# Reading a minibinder interface on a bacterial protein adenylyltransferase

A phenylalanine in a loop is the only aromatic residue at this site on a bacterial protein adenylyltransferase. Beside it runs a helical surface of leucines, isoleucines and alanines, interspersed with charged residues. The binder is a 76-residue miniprotein with three helices.

Target sequence: MVNKSLYTYDGTDVLKNKFGIKDQAELEELEKLITTAKIAELEIKPIPGNFDLDHLKKIHKHIFEDIYEFAGQIRQENIAKDFFSFGDARFIESGAKELFGQLKQENYLKVMSPEKFSERAAHYLAEINVLHPFREGNGRSQREFTRTLAKNADYKIEWNRVSKREMMDAMIKSHVNTKELENLIKSVVTPIQKNPEKTMIRNQNKSLERG

Starting binder: MKTRYERHMEKLDRKEKLVNKYDLDPDFKEILKESIEALKEILKEMRDDGDDEDEIDNMLLNLFKDEFVKYYKSQQ

A model of the two together, with the target as the first chain:
């Protein structure tokens, strides 16, 4: 009875998946191919939403739905990594409501300097990571959520400029304080510049419409 | 002792076999396979420098992603 999970094949640590793969190395390799392609689609056509738990669930569903039945669903069991226990599954929804309510009160981080945006984005990224609402795929989903939030606030985040080790180290330290994660985001965030040609065309059209 | 080229070509061949092995959406499967073939062609053109394996893996992953970005842009 020990180590039985809702999400893994009996007697293994391999996640139940839509392909029936029971070899961890094969599953990891195919998952990486599929999720990389799905995330690339989001760079072109981000998933719209209100930057709440439902929005995060939709992102997770898009990335993982071809692989896992649990895609887009809040986990129903507690999970831990190393010596850190993530949020209690029974309180994920109420914790998320409070966290994303704070995000709404901060106007979704709009109209902030790059430094302030990076500080607050690191806060929310770390807090979502503590909630850890999904059985697997939290990292990729929360980074895409953050990238979409940034774009909505007129910032571009280029996660591809961060090594896997740098991201892992910053996320682990974020359990204690977020300074390393803030600096990491600051190093890869840039303001989205207005297109002078598009702005000029829009202003010219407004003149024609009035005149 | 395998060369860097042989090691990474074997990784790409393994990925292609996995894509063929499992029941993926046919259009998506085809794009995955085309992207892997593009990476094989790029690998043939790479210098055999002494960069570490993680840097090469990360470069190939980013190039793989770029193939999909091009595809999705062409669909708009």
């Amino acid at each position: 009875m020990v180590n039985k999970s809702l999400y893994t094949y009996d007697g293994t640590d391999v996640l139940k998946n839509k392909f029936g793969i029971k070899d961890q190395a094969e599953l990891e390799e195919l998952e990486k191919l599929i999720t990389t392609a799905k995330i690339a689609e989001l760079e072109i056509k981000p998933i719209p939403g209100n930057f709440d738990l439902d929005h995060l669930k939709k992102i997770h569903k898009h990335i993982f739905e071809d692989i896992y039945e649990f895609a887009g669903q809040i986990r129903q069991e507690n999970i831990a990594k190393d010596f850190f226990s993530f949020g209690d599954a029974r309180f994920i929804e109420s914790g998320a409501k409070e966290l994303f309510g704070q995000l709404k009160q901060e106007n979704y981080l709009k109209v902030m300097s790059p430094e302030k945006f990076s500080e607050r984005a690191a806060h929310y990224l770390a807090e979502i990571n503590v909630l850890h609402p999904f059985r697997e795929g939290n990292g990729r989903s929360q980074r895409e959520f953050t990238r979409t939030l940034a774009k909505n606030a007129d910032y571009k985040i280029e996660w591809n400029r961060v090594s896997k080790r740098e991201m892992m180290d910053a996320m682990i330290k974020s359990h204690v304080n977020t300074k390393e994660l803030e600096n990491l985001i600051k190093s890869v965030v840039t303001p989205i510049q207005k297109n002078p040609e598009k702005t000029m065309i829009r202003n010219q059209n407004k003149s024609l419409e009035r005149g | 002792m395998k060369t860097r080229y042989e090691r990474h070509m074997e990784k790409l061949d393994r990925k292609e076999k996995l894509v063929n092995k499992y029941d993926l959406d046919p259009d998506f499967k085809e794009i995955l396979k085309e992207s892997i073939e593009a990476l094989k062609e790029i690998l043939k053109e790479m210098r055999d420098d002494g960069d570490d394996e993680d840097e090469i893996d990360n470069m190939l992953l980013n190039l793989f992603k770029d193939e999909f970005v091009k595809y999705y842009k062409s669909q708009q």

All structures and binding effects here are inferred by computation, not observed. Each variant is compared with the current lead, initially the starting binder.

## Helix 3 and the target's alanine patch

Swapping in L61M and Y72L leaves the prediction about level. The binder's Met61 lies against target Lys32 and Thr36, as leucine did. Leu72 keeps the tyrosine's contacts with target Glu41 and Ile44 but loses Ala40. The altered packing seems tolerated, though neither swap is kept.

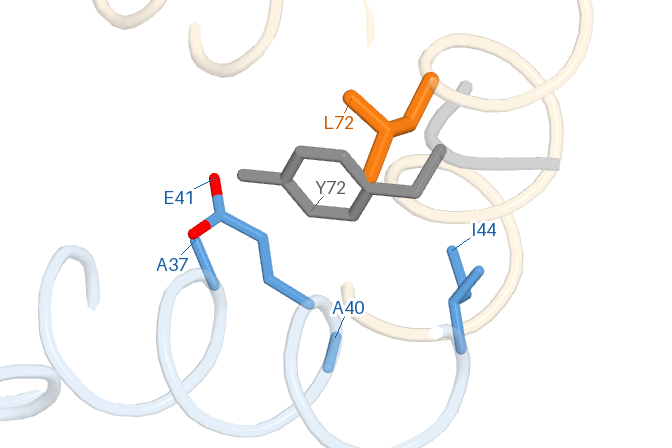
Y72L near target Ala37, Ala40, Glu41 and Ile44, with the old side chain gray, the new one orange and target residues blue. These views use one predicted model apiece and draw its polar contacts as dashes; some don't hold up in repeat predictions, and the text doesn't count them.

With L61F and Y72M, the variant comes out behind in the prediction. Binder Phe61 touches target Thr36 but no longer Lys32, and Met72 gives up target Ala40. A rigid ring may fit position 61 less well than an aliphatic chain, but either swap could be responsible.

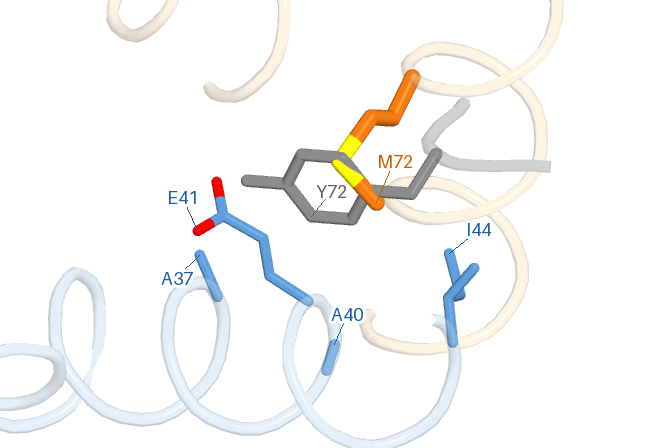
Y72M beside target Ala37, Ala40, Glu41 and Ile44.

The combination K15Y, F64Q and Y72F is computed to be unfavorable. On the binder, Tyr15 cannot keep the lysine's salt bridge to target Glu29, while Phe72 preserves the tyrosine's packing. Gln64 retains target Thr36 but loses Leu33, plausibly because a polar amide covers a leucine poorly.

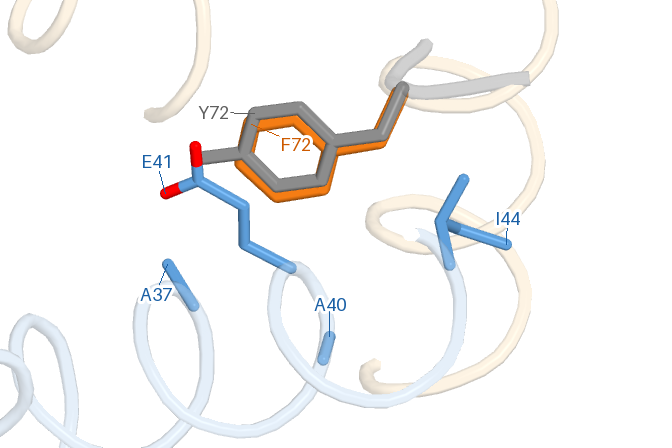
Y72F with target Ala37, Ala40, Glu41 and Ile44.

## Helix 1, its loop and the acidic edge

Together, K11Q, K15Y and V69K are predicted to stabilize the complex, and all three enter the current lead. Binder position 11 only grazes target Glu29, before and after. Tyr15 rests on target Glu29 and Leu33 without the former salt bridge, and Lys69 keeps target Ile44 but loses Ala40. The binder also shifts, bringing its Asp57 into a salt bridge with target Lys32. No single swap can take the credit: K15Y has now appeared in variants with opposite outcomes.

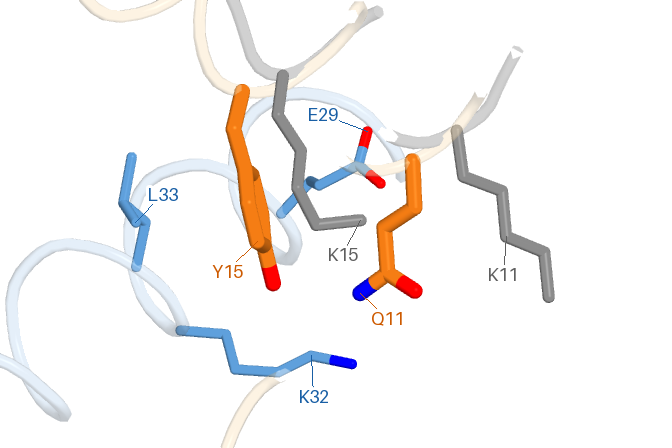
K15Y and K11Q near target Glu29, Lys32 and Leu33.

For Q11K with D23M, the predicted effect is negative. The restored Lys11 has no stable partner on the target. Where the binder's Asp23 merely brushed target Phe19, methionine settles against Phe19 and Ile34, but neighboring binder Leu24 loses Phe19. The new hydrophobic contact may simply displace an existing one, though the reversal at position 11 could also matter.

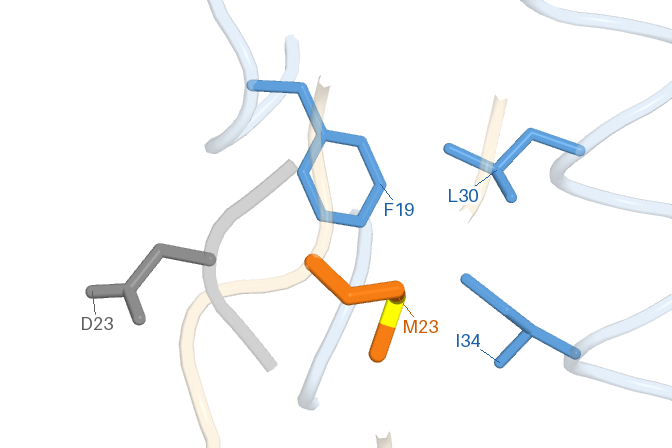
D23M beside target Phe19, Leu30 and Ile34.

R14W alone makes no appreciable predicted difference and is not adopted. The binder's arginine formed a salt bridge with target Glu29, whereas tryptophan spreads across target Ala25, Glu26 and Glu29. Binder Gln11 and Tyr15 gain hydrogen bonds to Glu29, which, with the broader packing, may offset the missing charge pair.

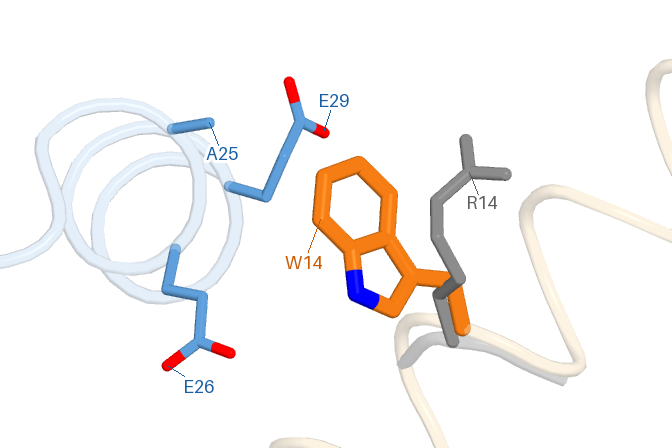
R14W with target Ala25, Glu26 and Glu29.

A variant carrying L18Y, K21Q and K65E comes out far behind in the prediction. Binder Tyr18 keeps the leucine's packing and adds a hydrogen bond to target Glu29. However, Gln21 drops the salt bridge to target Glu26, and Glu65 puts a negative charge near target Glu43, formerly the lysine's partner. Poorer charge matching is a likely cause, although the swaps cannot be separated.

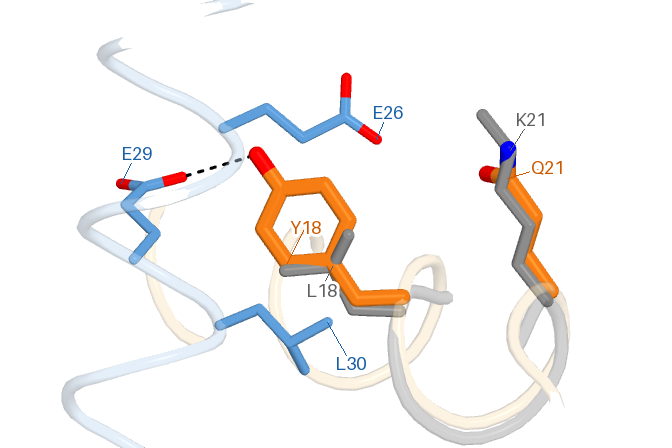
L18Y and K21Q near target Glu26, Glu29 and Leu30.

## The surface around target Ala37

D57F plus F68H is predicted to destabilize the complex strongly. Binder Phe57 forfeits the aspartate's salt bridge to target Lys32 and finds no lasting contact instead. His68 still meets target Ala37 and Glu41, adding hydrogen bonds to the former's backbone and to the latter. Such bonds may not repay the cost of taking a polar ring out of water.

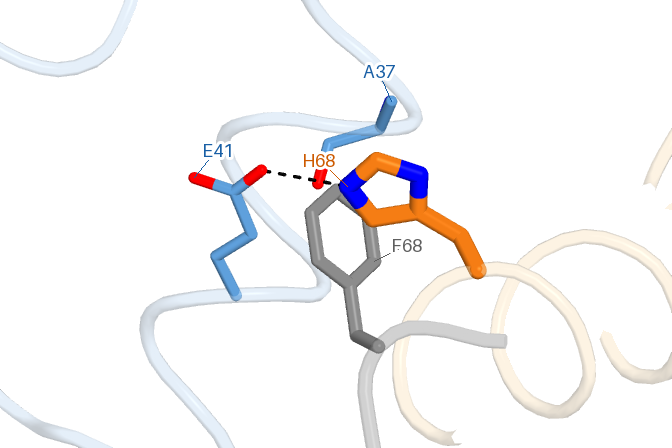
F68H beside target Ala37 and Glu41, with the old binder superimposed on the new pose.

On its own, F68K is computed to be unfavorable. The lysine forms a salt bridge with target Glu41 and reaches Ile44, but leaves Ala37, which the phenylalanine covered. Binder Tyr72 also loses its hold on Glu41. This isolated swap suggests that a nonpolar ring over the small alanine is worth more here than an extra charge pair.

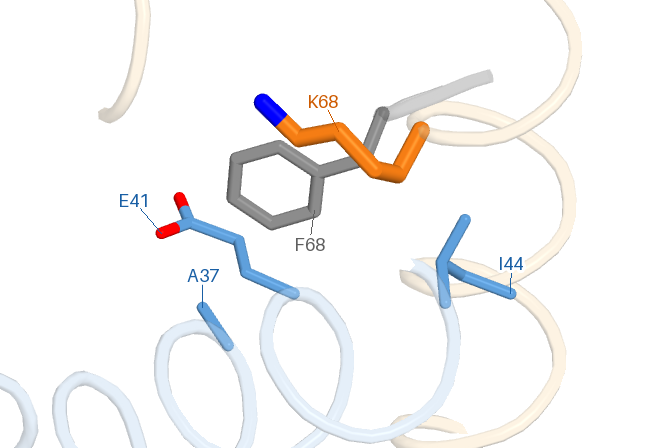
F68K with target Ala37, Glu41 and Ile44.

## Binder positions away from the contact surface

R7M and E30K put the variant far ahead in the prediction, and both join the current lead. Neither binder position engages the target consistently, before or after, so the contacts do not explain the gain. An effect on the binder's own fold is possible but unproven.

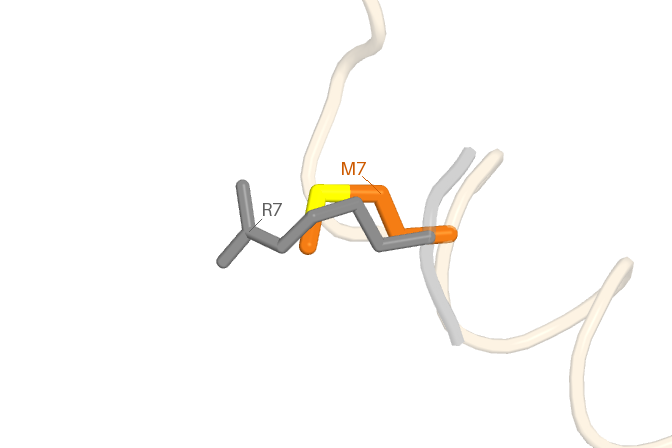
R7M, with no target residue near enough to be drawn.

The predicted effect of D51L is positive, and it too is carried forward. This binder loop position has no persistent target contact as either aspartate or leucine. Binder Asp57 gains a salt bridge to target Lys164 while losing its packing against Lys32, so the benefit may be indirect.

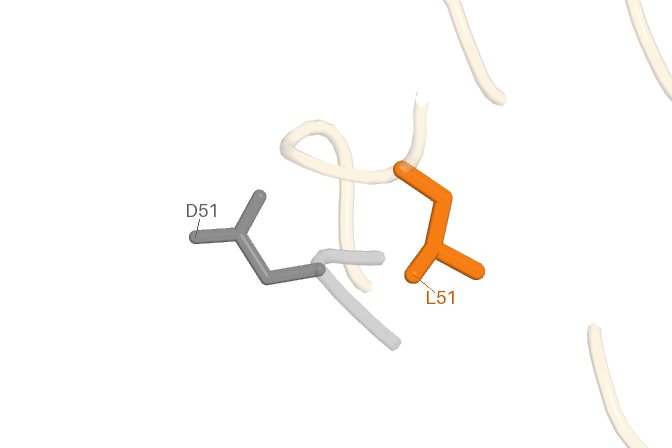
D51L, with no target residue within drawing range.

## The helical core and its rim

With V19L and D57M, the prediction is essentially unchanged, and the current lead stands. Binder Leu19 rests on target Leu33, which valine hardly reached. Met57 exchanges salt bridges with target Lys32 and Lys164 for packing against Lys32 and Thr36. Added nonpolar contact may balance the lost charge pairs.

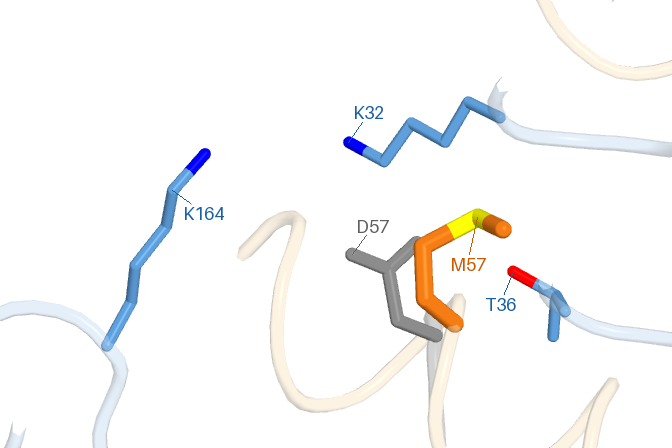
D57M near target Lys32, Thr36 and Lys164.

Combining R14P, E53K and F68I is computed to be highly unfavorable. Binder Pro14 loses the salt bridge to target Glu29, and Lys53 loses the one to target Lys32. Ile68 touches target Ala37 and Ala40 but leaves Glu41. Since tryptophan was tolerated at position 14, any harm from proline more likely reflects helix disruption than lost charge, though all three swaps may contribute.

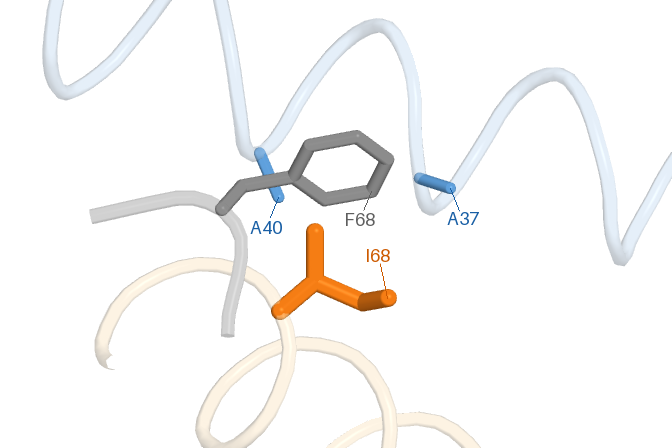
F68I beside target Ala37 and Ala40, with the old binder overlaid on the new pose.

L61M by itself comes out about even in the prediction and is not retained. Methionine keeps the leucine's contacts with target Thr36 and Ala40 and extends to Ile39. Either aliphatic chain seems adequate here.

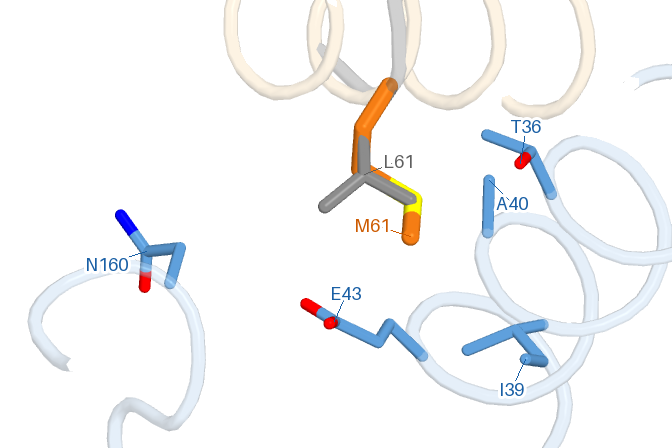
L61M among target Thr36, Ile39, Ala40, Glu43 and Asn160.

The pair F64E and F68L has a large negative predicted effect. Binder Phe64 covered target Leu33, Thr36 and Ala37, whereas glutamate only skims Thr36. Leu68 contacts target Thr36, Ala37 and Ala40 but no longer Glu41. Placing a charge at this largely nonpolar patch is probably costly, although both rings go at once.

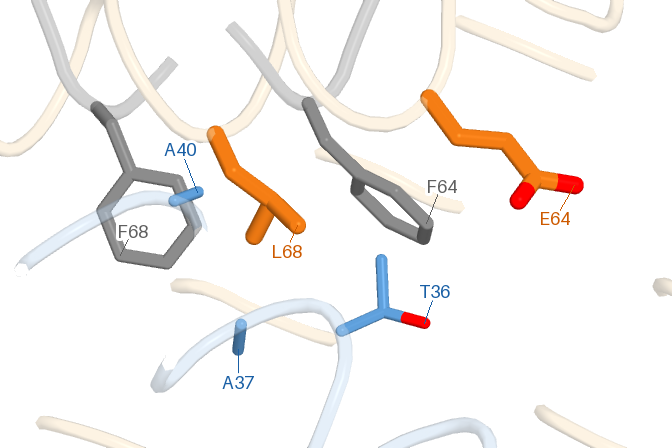
F68L and F64E near target Thr36, Ala37 and Ala40, with the old binder aligned to the new pose.

Y22F, in the loop after the binder's first helix, is computed to be roughly neutral, so tyrosine stays. The ring still nestles against target Phe19, Ile21, Glu26 and Leu30, and only the hydrogen bond to Glu26 disappears. The hydroxyl therefore appears dispensable.

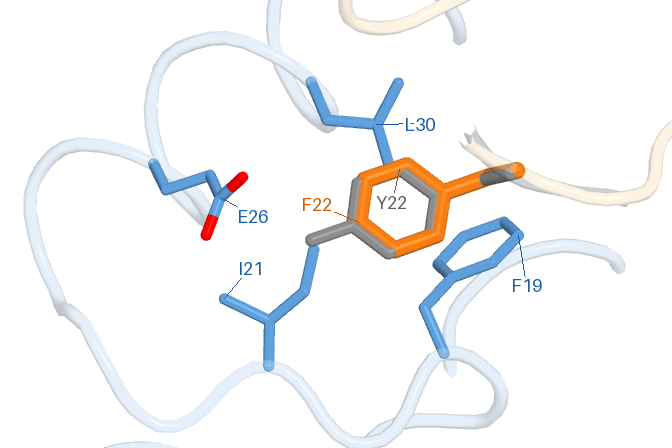
Y22F with target Phe19, Ile21, Glu26 and Leu30.

F64Q with K65F is predicted to destabilize the complex greatly. Binder Gln64 makes only glancing contact with target Leu33 and Thr36. Phe65 lies across target Thr36, Ile39, Ala40 and Glu43 but lacks the lysine's salt bridge to Glu43, and binder Asp57 loses its salt bridges too. A ring at position 65 apparently cannot make up for these losses.

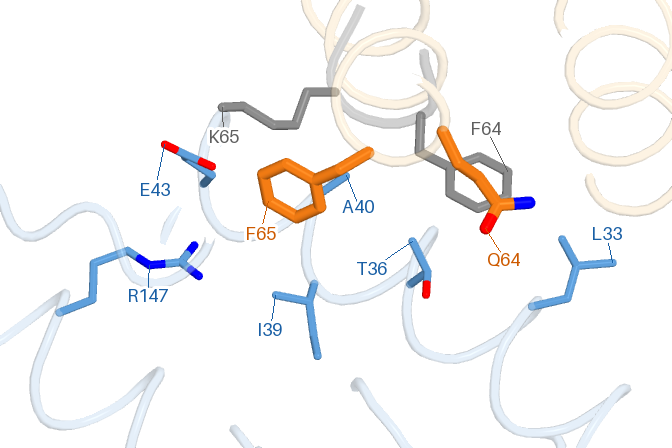
K65F and F64Q near target Leu33, Thr36, Ile39, Ala40, Glu43 and Arg147, with the old binder superimposed on the new pose.

## The whole interface

The best design overall carries R7M, K11Q, K15Y, E30K, D51L and V69K, and comes out far ahead of the start in the prediction.

Final binder: MKTRYEMHMEQLDRYEKLVNKYDLDPDFKKILKESIEALKEILKEMRDDGLDEDEIDNMLLNLFKDEFKKYYKSQQ

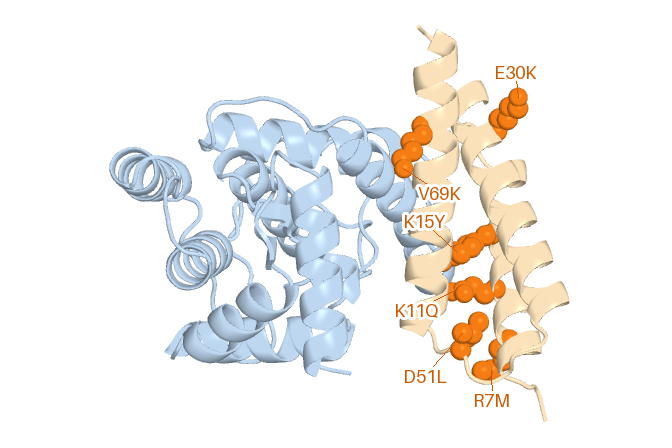
The final complex, with the target pale blue, the binder pale orange and side chains that differ from the start as orange spheres.

The predictions favor a nonpolar center, with binder Phe64 and Phe68 covering target Leu33, Thr36 and Ala37. The evidence is most direct for Phe68; every variant replacing Phe64 fell behind, but each carried other swaps. Binder position 61 accepts leucine or methionine, and position 22 accepts tyrosine or phenylalanine against target Phe19.

Around that center, the predictions favor complementary charges: binder Lys21 and Lys65 opposite target Glu26 and Glu43, and binder Glu53 opposite target Lys32, though these were only changed in combinations. The salt bridges of binder Arg14 and Asp57 seem replaceable when packing is added. Positions away from the target also deserve attention, as binder Met7, Lys30 and Leu51 show. The modelled results argue against polar replacements for the central rings, like charges facing each other at the rim, and proline within helix 1.